# Shaping a minibinder against Cas1

The target is the bacterial CRISPR-associated endonuclease Cas1.

Target sequence: MSFQKLYIKNKAYLSYTNNLIKIKTEDSENTACLDDIDTILVENYHTTITTALLAQLSKSDISVIFCDEKFMPSSILLGINKNSRTTKIQKAQVLLSKPKLNQIWQKIVYSKVENQSKVLKIFSIKENYLDSLLPRVKSNDKEHIEAVAAAYYFKELFDSDFSRNSLLDGRNSALNFGYTVFRSSICRYLIAYGLNPAFGIHHSSELNAFNLADDLIEPFRPIIDLFVKRKINKDTELTSAIKVELLKLLDEIVIYDNQRVQISYCMKQIVANYQSICLGKVEDLKLFRL

Starting binder: KKLSPAEKLQKLAEKLQEAFPDEAKVSFHGGSDEEAFVSVNLVEAPDIIYVIAYDQDEEKFVLIISTEKGNIRLYVNLDGIDDLD

Co-folded model of the target and the binder:
């Protein structure tokens, strides 16, 4: 049974009653059971929310995303303390050795580039340069293979004129939205497992509260890229329908530990795996295959 | 003005494309200082990928010249880029 994605587009009054979220708009009143929801996108800048609902959402594993006045994601809801062992886990997290972090980053970069190669192969590039790069991914990606792979990959996937930084290209809006949805999903699991999202594996910006989520999202980014290639062109407007499809990507299937699982469940398992590495219970990070 | 590493890379991409409008395809990929990079593909040598990125551990810019046979990495200095506007 797939969990519901709740997209609240219009100005609404959001409240809580009897394990239900109540959504009152100018035209309607709807309810949904919190147990059935895994993601809520609150798009309208003027929507209001009760403290009772905020408290209940903060206790849940629901990914909640809020948008700014331009209808782009700007914040997420995270609970303060959802794990009884949070202090123990975070002390262990900070004490992970640099060599261990470097080894884990190597696996993350390898997985990202491998998935990028698989995406290109869907579009008839059966033998591609990315496969030759995989054996060059070393500890801490010291040869910068991630950047080299991305340079080749985006040119081949989209076109030679594609620039990731162009505000006029509708593909970038869709990529940014999808990445934010995935980042929010990972963050909710980081909090649930008592990890501090600021203490990354490779990302270490003092200004970034989500360094760890930015590390763990990397193998998943090609899934968003694939959707954008299939559905979006340079002139495509980021519509409500496209936003709903991007949210539903969390229900798509990947292979994790030789089992077919939804992406959101895979994210949960990878976060649990990383927690276990921090606690010294396992040695290796296990990642998914497309 | 003092530019961040990512801002220096963005400016580099702009200046390279201006200098070589017909000879190179230059792309800037934004993000944090550790995510940002410039890529360059030469029209007459499309199998060679040039990447300029910031190495956070060394606090230096790196030029990577990549072919199917291997990578060459060189630390480079972008201090002059601040003066170009």
């Amino acid at each position: 049974m797939s969990f519901q994605k709740l997209y609240i587009k219009n100005k609404a009054y959001l409240s809580y009653t009897n394990n239900l979220i109540k959504i009152k708009t100018e035209d309607s009143e709807n309810t949904a059971c919190l147990d059935d929801i895994d993601t809520i996108l609150v798009e309208n800048y003027h929507t209001t929310i009760t403290t009772a609902l905020l408290a209940q959402l903060s206790k849940s594993d629901i990914s909640v995303i809020f948008c700014d006045e331009k209808f782009m994601p700007s914040s997420i809801l995270l609970g303060i303390n959802k794990n009884s062992r949070t202090t123990k886990i975070q002390k262990a997290q900070v004490l992970l050795s640099k060599p261990k972090l470097n080894q884990i980053w190597q696996k993350i970069v390898y997985s990202k580039v491998e998935n990028q190669s698989k995406v290109l192969k869907i579009f008839s590039i059966k033998e591609n340069y990315l496969d030759s790069l995989l054996p060059r991914v070393k500890s801490n990606d010291k040869e910068h293979i991630e950047a080299v792979a991305a340079a080749y990959y985006f040119k081949e996937l989209f076109d030679s004129d594609f620039s990731r930084n162009s505000l006029l290209d509708g593909r970038n809006s869709a990529l940014n939205f999808g990445y934010t949805v995935f980042r929010s999903s990972i963050c909710r699991y980081l909090i649930a497992y008592g990890l501090n999202p600021a203490f990354g594996i490779h990302h270490s910006s003092e200004l970034n509260a989500f360094n760890l989520a930015d590390d763990l999202i990397e193998p998943f980014r090609p899934i968003i890229d694939l959707f954008v290639k299939r559905k979006i062109n340079k002139d495509t407007e980021l519509t409500s329908a496209i936003k709903v499809e991007l949210l539903k990507l969390l229900d798509e299937i990947v292979i994790y530990d030789n089992q077919r699982v939804q992406i959101s469940y895979c994210m949960k398992q990878i976060v649990a795996n990383y927690q276990s590495i921090c606690l010294g219970k396992v040695e290796d990070l296990k990642l998914f295959r497309l | 003005k003092k530019l961040s590493p990512a801002e220096k890379l963005q400016k580099l991409a702009e200046k390279l494309q201006e200098a070589f409008p017909d000879e190179a395809k230059v792309s800037f990929h934004g993000g944090s200082d550790e995510e940002a990079f410039v890529s360059v593909n030469l029209v007459e040598a499309p199998d060679i990928i040039y990447v300029i990125a910031y190495d956070q551990d060394e606090e230096k810019f790196v030029l990577i010249i990549s072919t199917e046979k291997g990578n060459i990495r060189l630390y480079v200095n972008l201090d002059g880029i601040d003066d170009l506007d």

Every structure and outcome here comes from computation rather than experiment.

## The binder's strands and the loop at position 34

According to the prediction, I64Y makes the binder far worse at holding the target. On binder strand 4, I64 packs against target H144 and V148. The mutant has no reliable bound model, suggesting that a tyrosine ring is too large here. The starting design remains the template, the best design so far, on which each mutant is built.

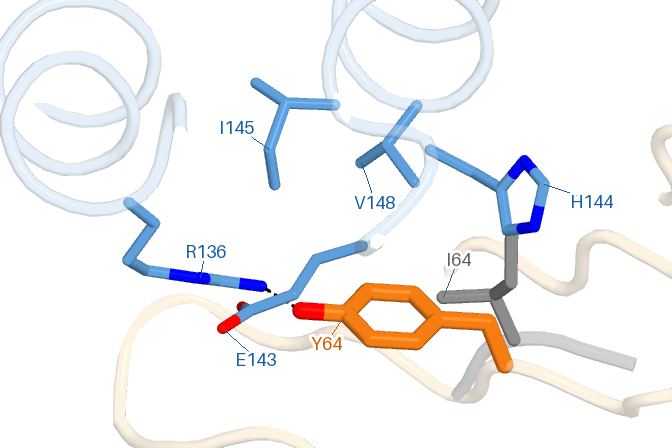
I64Y near target E143, H144 and V148, with the old side chain gray, the new one orange and target residues blue. Throughout, dashed lines are the polar contacts of just the one model drawn; only those that persist from model to model count as bonds in the text.

With F37Y, affinity will probably stay put. Either ring on binder strand 2 lies against target A147, A150 and A151, whose small side chains leave room for a flat aromatic group. The added hydroxyl makes no new bond, and the template keeps F37.

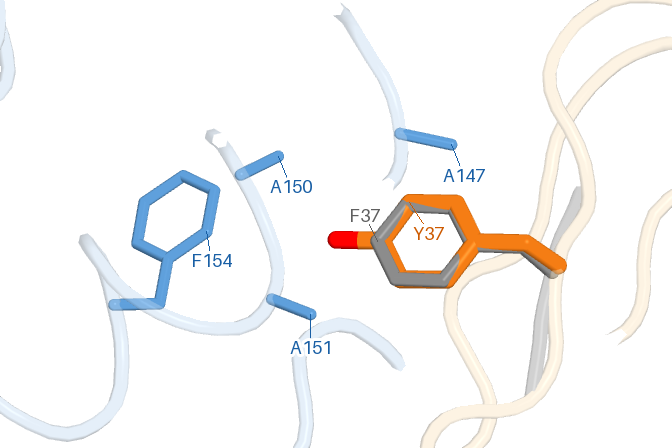
F37Y beside target A147, A150 and A151.

In a word, the forecast for H29Y/E34Y is neutral. On binder strand 1, Y29 packs against target F154 and R164 just as histidine does. In the binder's loop, Y34 gives up glutamate's contact with target H203 and its hydrogen bond to the S204 backbone, only grazing S205. Those contacts may be dispensable, or offset elsewhere. Neither mutation is kept.

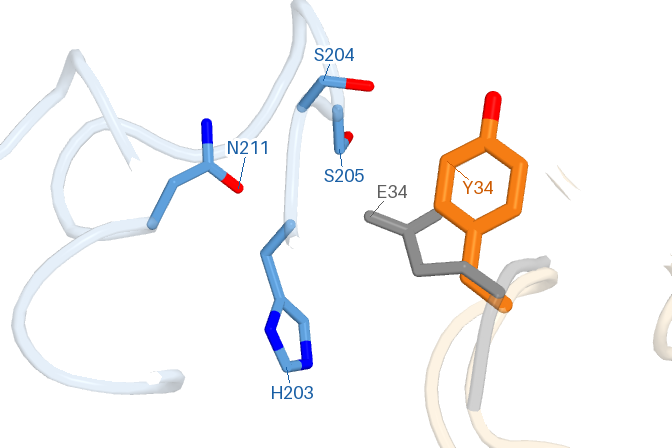
E34Y beside target H203, S204 and S205.

## The middle of the sheet

The prediction is that S27A/I49K greatly weakens the binder's hold, and no dependable complex emerges. Binder S27, on strand 1, hardly reaches the target, whereas I49, on strand 3, packs against target Y129 and Y152. Placing a charge against those rings is the likelier problem, although the pair cannot be separated. The template stands.

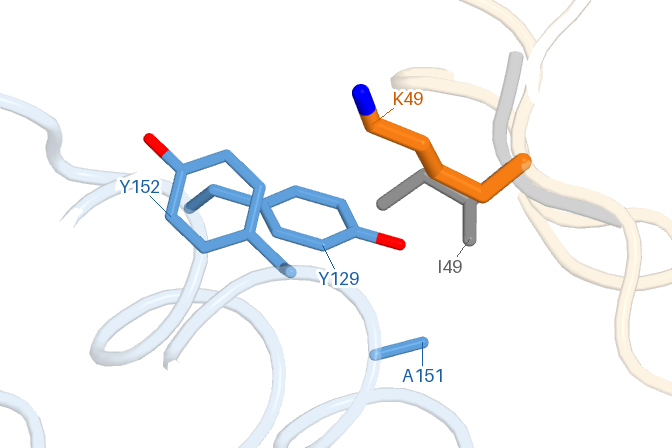
I49K beside target Y129, A151 and Y152.

With V62F, affinity will probably decrease. Valine on binder strand 4 rests against target H144, and the mutant cannot be placed with confidence. Phenylalanine presumably needs more room than the histidine allows, so V62 stays.

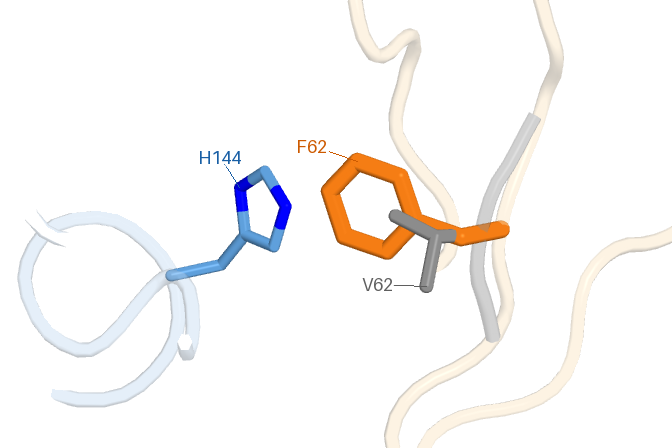
V62F beside target H144.

The predicted verdict on I64V is better. Valine, one carbon smaller, still packs against target H144 and V148. Nearby, binder S66 gains hydrogen bonds with target Y129 and R136, while binder R73 trades packing on target E143 for a bond to the K142 backbone. Given the tyrosine result, this site seems tight, and trimming it may let the strand settle closer. This mutant becomes the template.

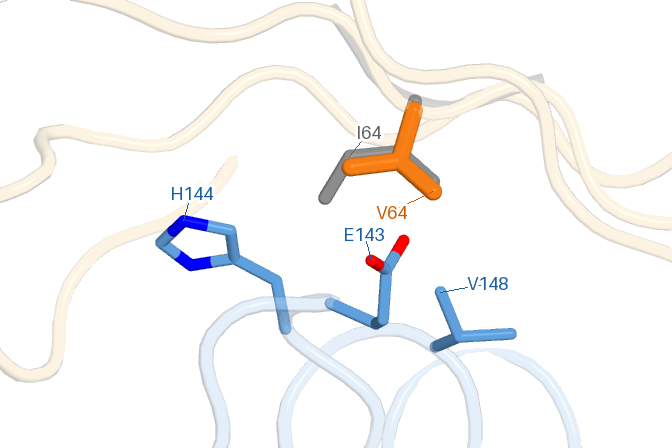
I64V beside target E143, H144 and V148.

## The sheet and its edges

According to the prediction, S27N leaves the binder no better or worse at holding the target. In the current template, this strand 1 serine hydrogen-bonds to target K155, and asparagine bonds to the target's S160 backbone instead. One polar contact replaces another, and S27 stays.

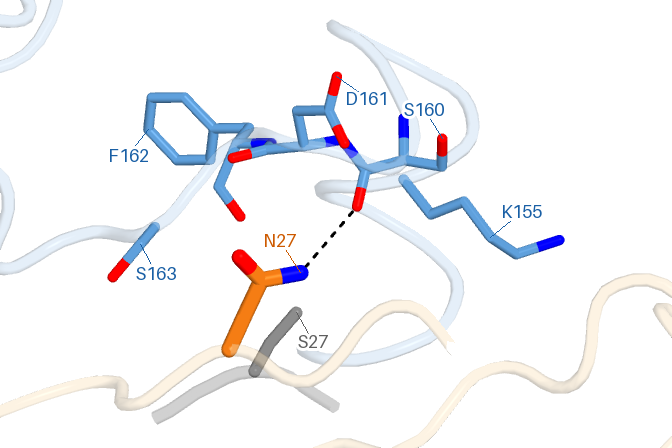
S27N near target K155 and S160.

With E34Y/V51I, affinity will probably fall sharply, and the bound model becomes unreliable. In the template, binder E34 contacts the target's H203–S205 loop, and V51, on strand 3, packs against target A147 and V148. Since E34Y is tolerated in the earlier pair, suspicion falls on isoleucine crowding the target helix, though V51I is not tested alone. Both are discarded.

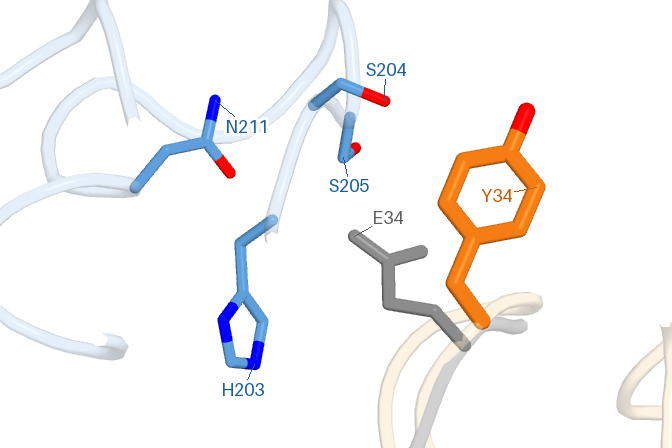
E34Y, from the E34Y/V51I mutant, beside target H203, S204 and S205.

The forecast for N71K is much worse. Asparagine on binder strand 5 hydrogen-bonds to target R136. Lysine forms a salt bridge with target E143, but lies against the positively charged R136 without that hydrogen bond. Binder E68 also loses its backbone bond to R136, and S66 loses contacts with target Y129 and V148. The new salt bridge apparently cannot pay for the disturbed network, so N71 stays.

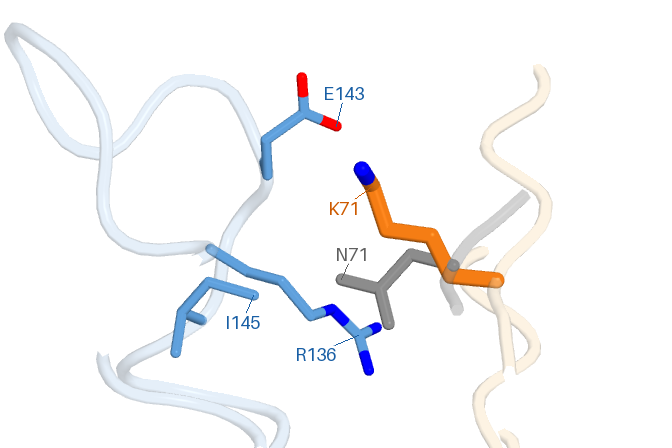
N71K beside target R136, E143 and I145.

## Along strand 3

A53V is predicted to make the binder better at holding the target. Alanine makes no consistent contact, whereas valine reaches target H144, and binder R73 gains a salt bridge with target E143. The two added carbons probably fill a gap beside the histidine. This mutant, carrying A53V/I64V, becomes the template.

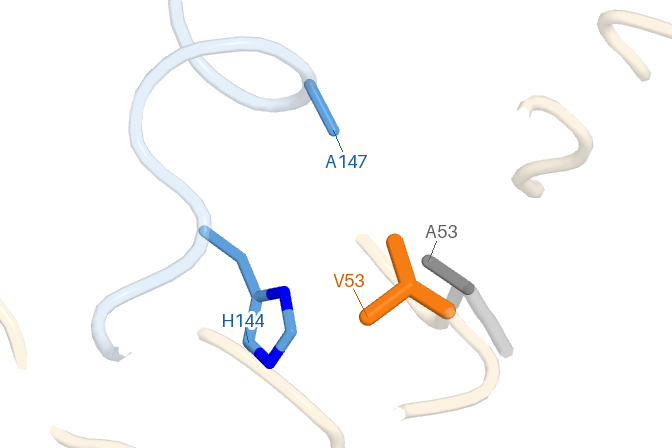
A53V beside target H144 and A147.

With I49L/V51G, affinity will probably drop steeply, and no trustworthy complex is found. Leucine reshapes the side chain that meets target Y129 and Y152. Glycine removes the one that meets target A147 and V148, and it also tends to destabilize strands. Either could contribute, and the template keeps I49 and V51.

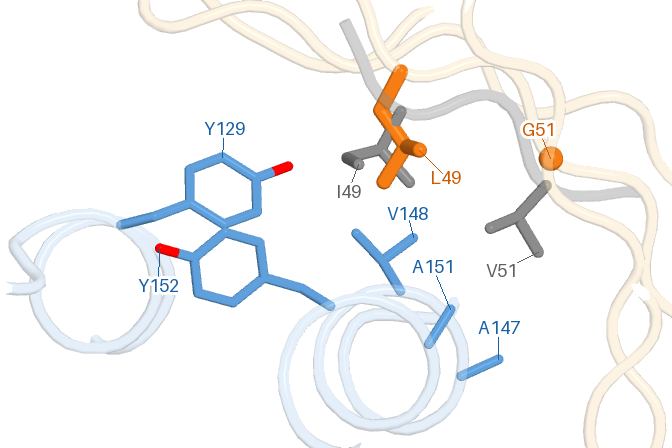
I49L/V51G near target Y129, A147, V148, A151 and Y152.

In a word, I49V is predicted to be neutral. Valine preserves the packing on target Y129 and Y152 and also touches V148. Both residues are nonpolar and branched next to the backbone, which suits a strand and seems sufficient here. I49 stays.

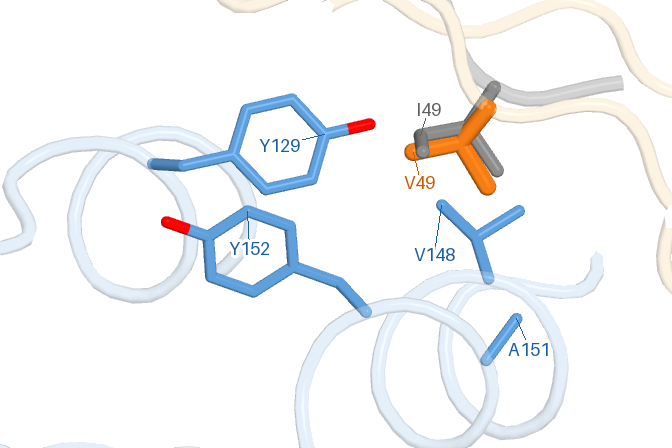
I49V beside target Y129, V148 and Y152.

## The loops and outer strands

According to the prediction, E35D/I72K improves the binder's hold. In the binder's loop, D35 keeps glutamate's hydrogen bond and packing with target H203, though it sits near the like charge of target E218. Position 72, on strand 5, makes no lasting contact with either side chain. Binder I49 gains contact with target V148, while R73 loses its salt bridge. The contacts do not clearly explain the gain, and neither mutation can take sole credit. Both enter the template.

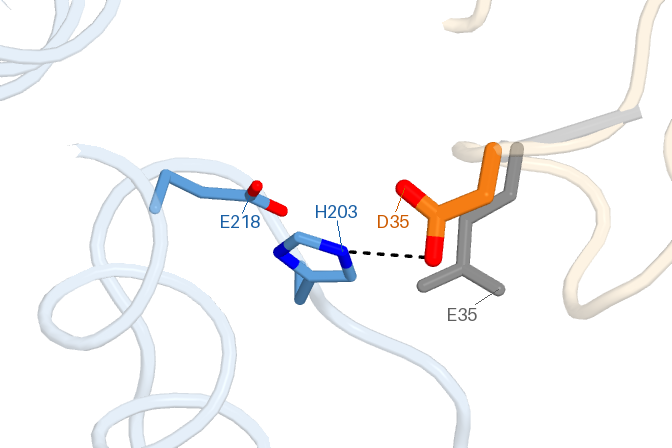
E35D beside target H203 and E218.

With H29N, affinity will probably stay about the same. Histidine on binder strand 1 packs against target R164, while asparagine only brushes R164 and N165. Together with the earlier tyrosine, this suggests an undemanding position. H29 stays.

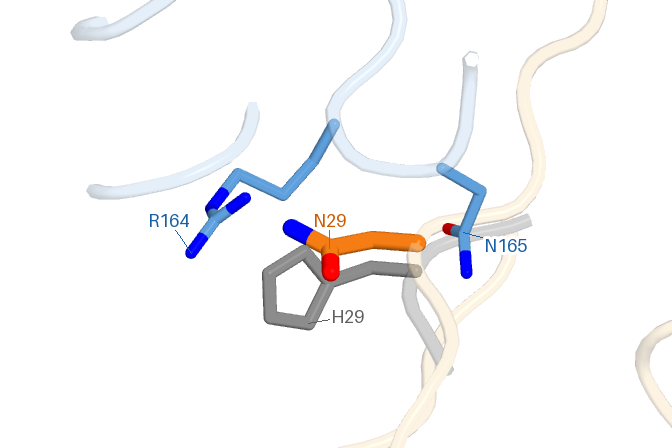
H29N beside target R164 and N165.

The forecast for K25I is neutral. In this template, the strand 1 lysine scarcely touches target S160, and isoleucine merely skims target K155 and S160. With so little contact, removing the charge appears to matter little, and the mutation is not kept.

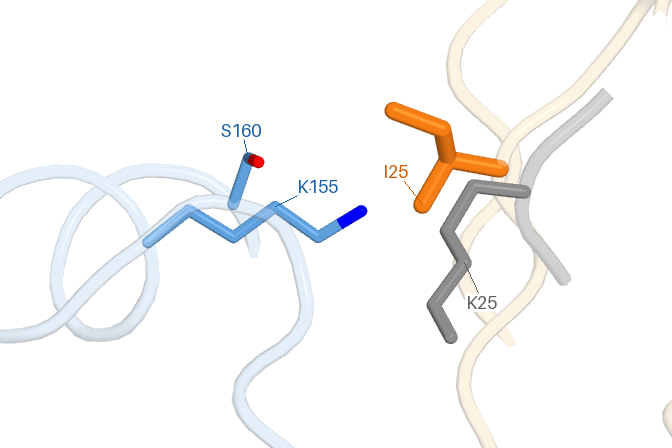
K25I near target K155 and S160.

D35Q is predicted to make the binder worse at holding the target. Glutamine keeps the hydrogen bond and packing with target H203, and it removes the like-charge pairing with target E218. That relief might seem helpful, so the contacts leave the loss unexplained. A short acid may simply suit the histidine or the binder's own loop better. D35 stays.

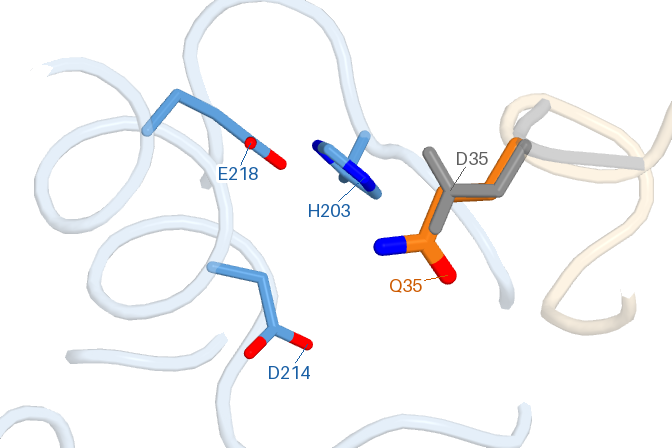
D35Q near target H203, D214 and E218.

With F37Y/E68K, affinity will probably stay put. Binder Y37 again covers the target's three alanines. In the loop after strand 4, K68 retains glutamate's packing on target Y129 and its backbone bond to R136, and adds a salt bridge with target E127. Binder R73 also regains its bridge to target E143. Such bridges may earn little when water competes for the charges. The template is unchanged.

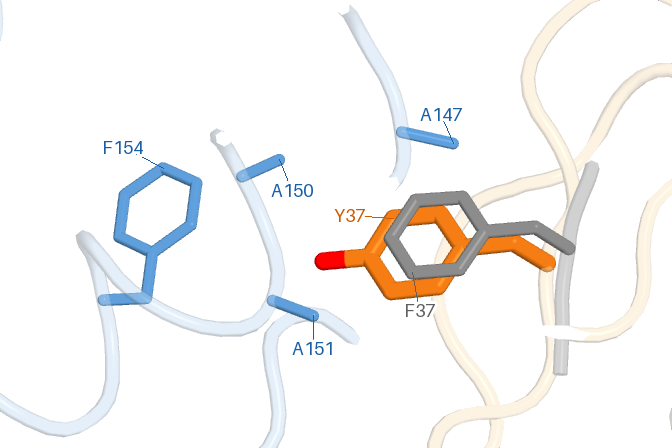
F37Y, from the F37Y/E68K mutant, beside target A147, A150 and A151.

## What Cas1 asks of a binder

The best design carries E35D/A53V/I72K and I64V, and is predicted to bind far better than the start, with a confidently modelled interface.

Final binder: KKLSPAEKLQKLAEKLQEAFPDEAKVSFHGGSDEDAFVSVNLVEAPDIIYVIVYDQDEEKFVLVISTEKGNKRLYVNLDGIDDLD

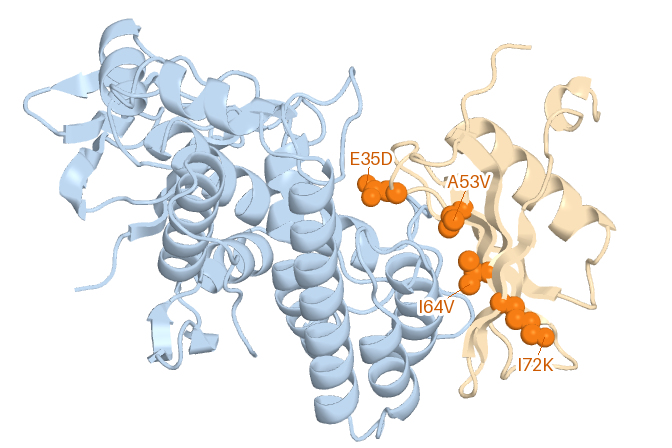
The final complex, with the target pale blue, the binder pale orange and side chains that differ from the start as orange spheres.

The predictions favor a sheet of compact nonpolar side chains against the target helix bearing H144, A147 and V148. Valine suits binder positions 51, 53, 62 and 64. Isoleucine or valine serves at 49, against target Y129 and Y152, and phenylalanine or tyrosine at 37, over the alanines.

Around this core, they favor keeping the polar network at target R136, formed by binder S66, N71 and the backbone of residues 67 and 68. At position 35, aspartate is preferred to glutamine for meeting target H203. Binder positions 25, 27 and 29 appear permissive.

The changes to avoid are aromatic rings at 62 or 64 and lysine at 71. Lysine at 49 and resizing 51 are also suspect, on evidence from paired mutations only. For this target, the predictions reward close fit more reliably than added salt bridges.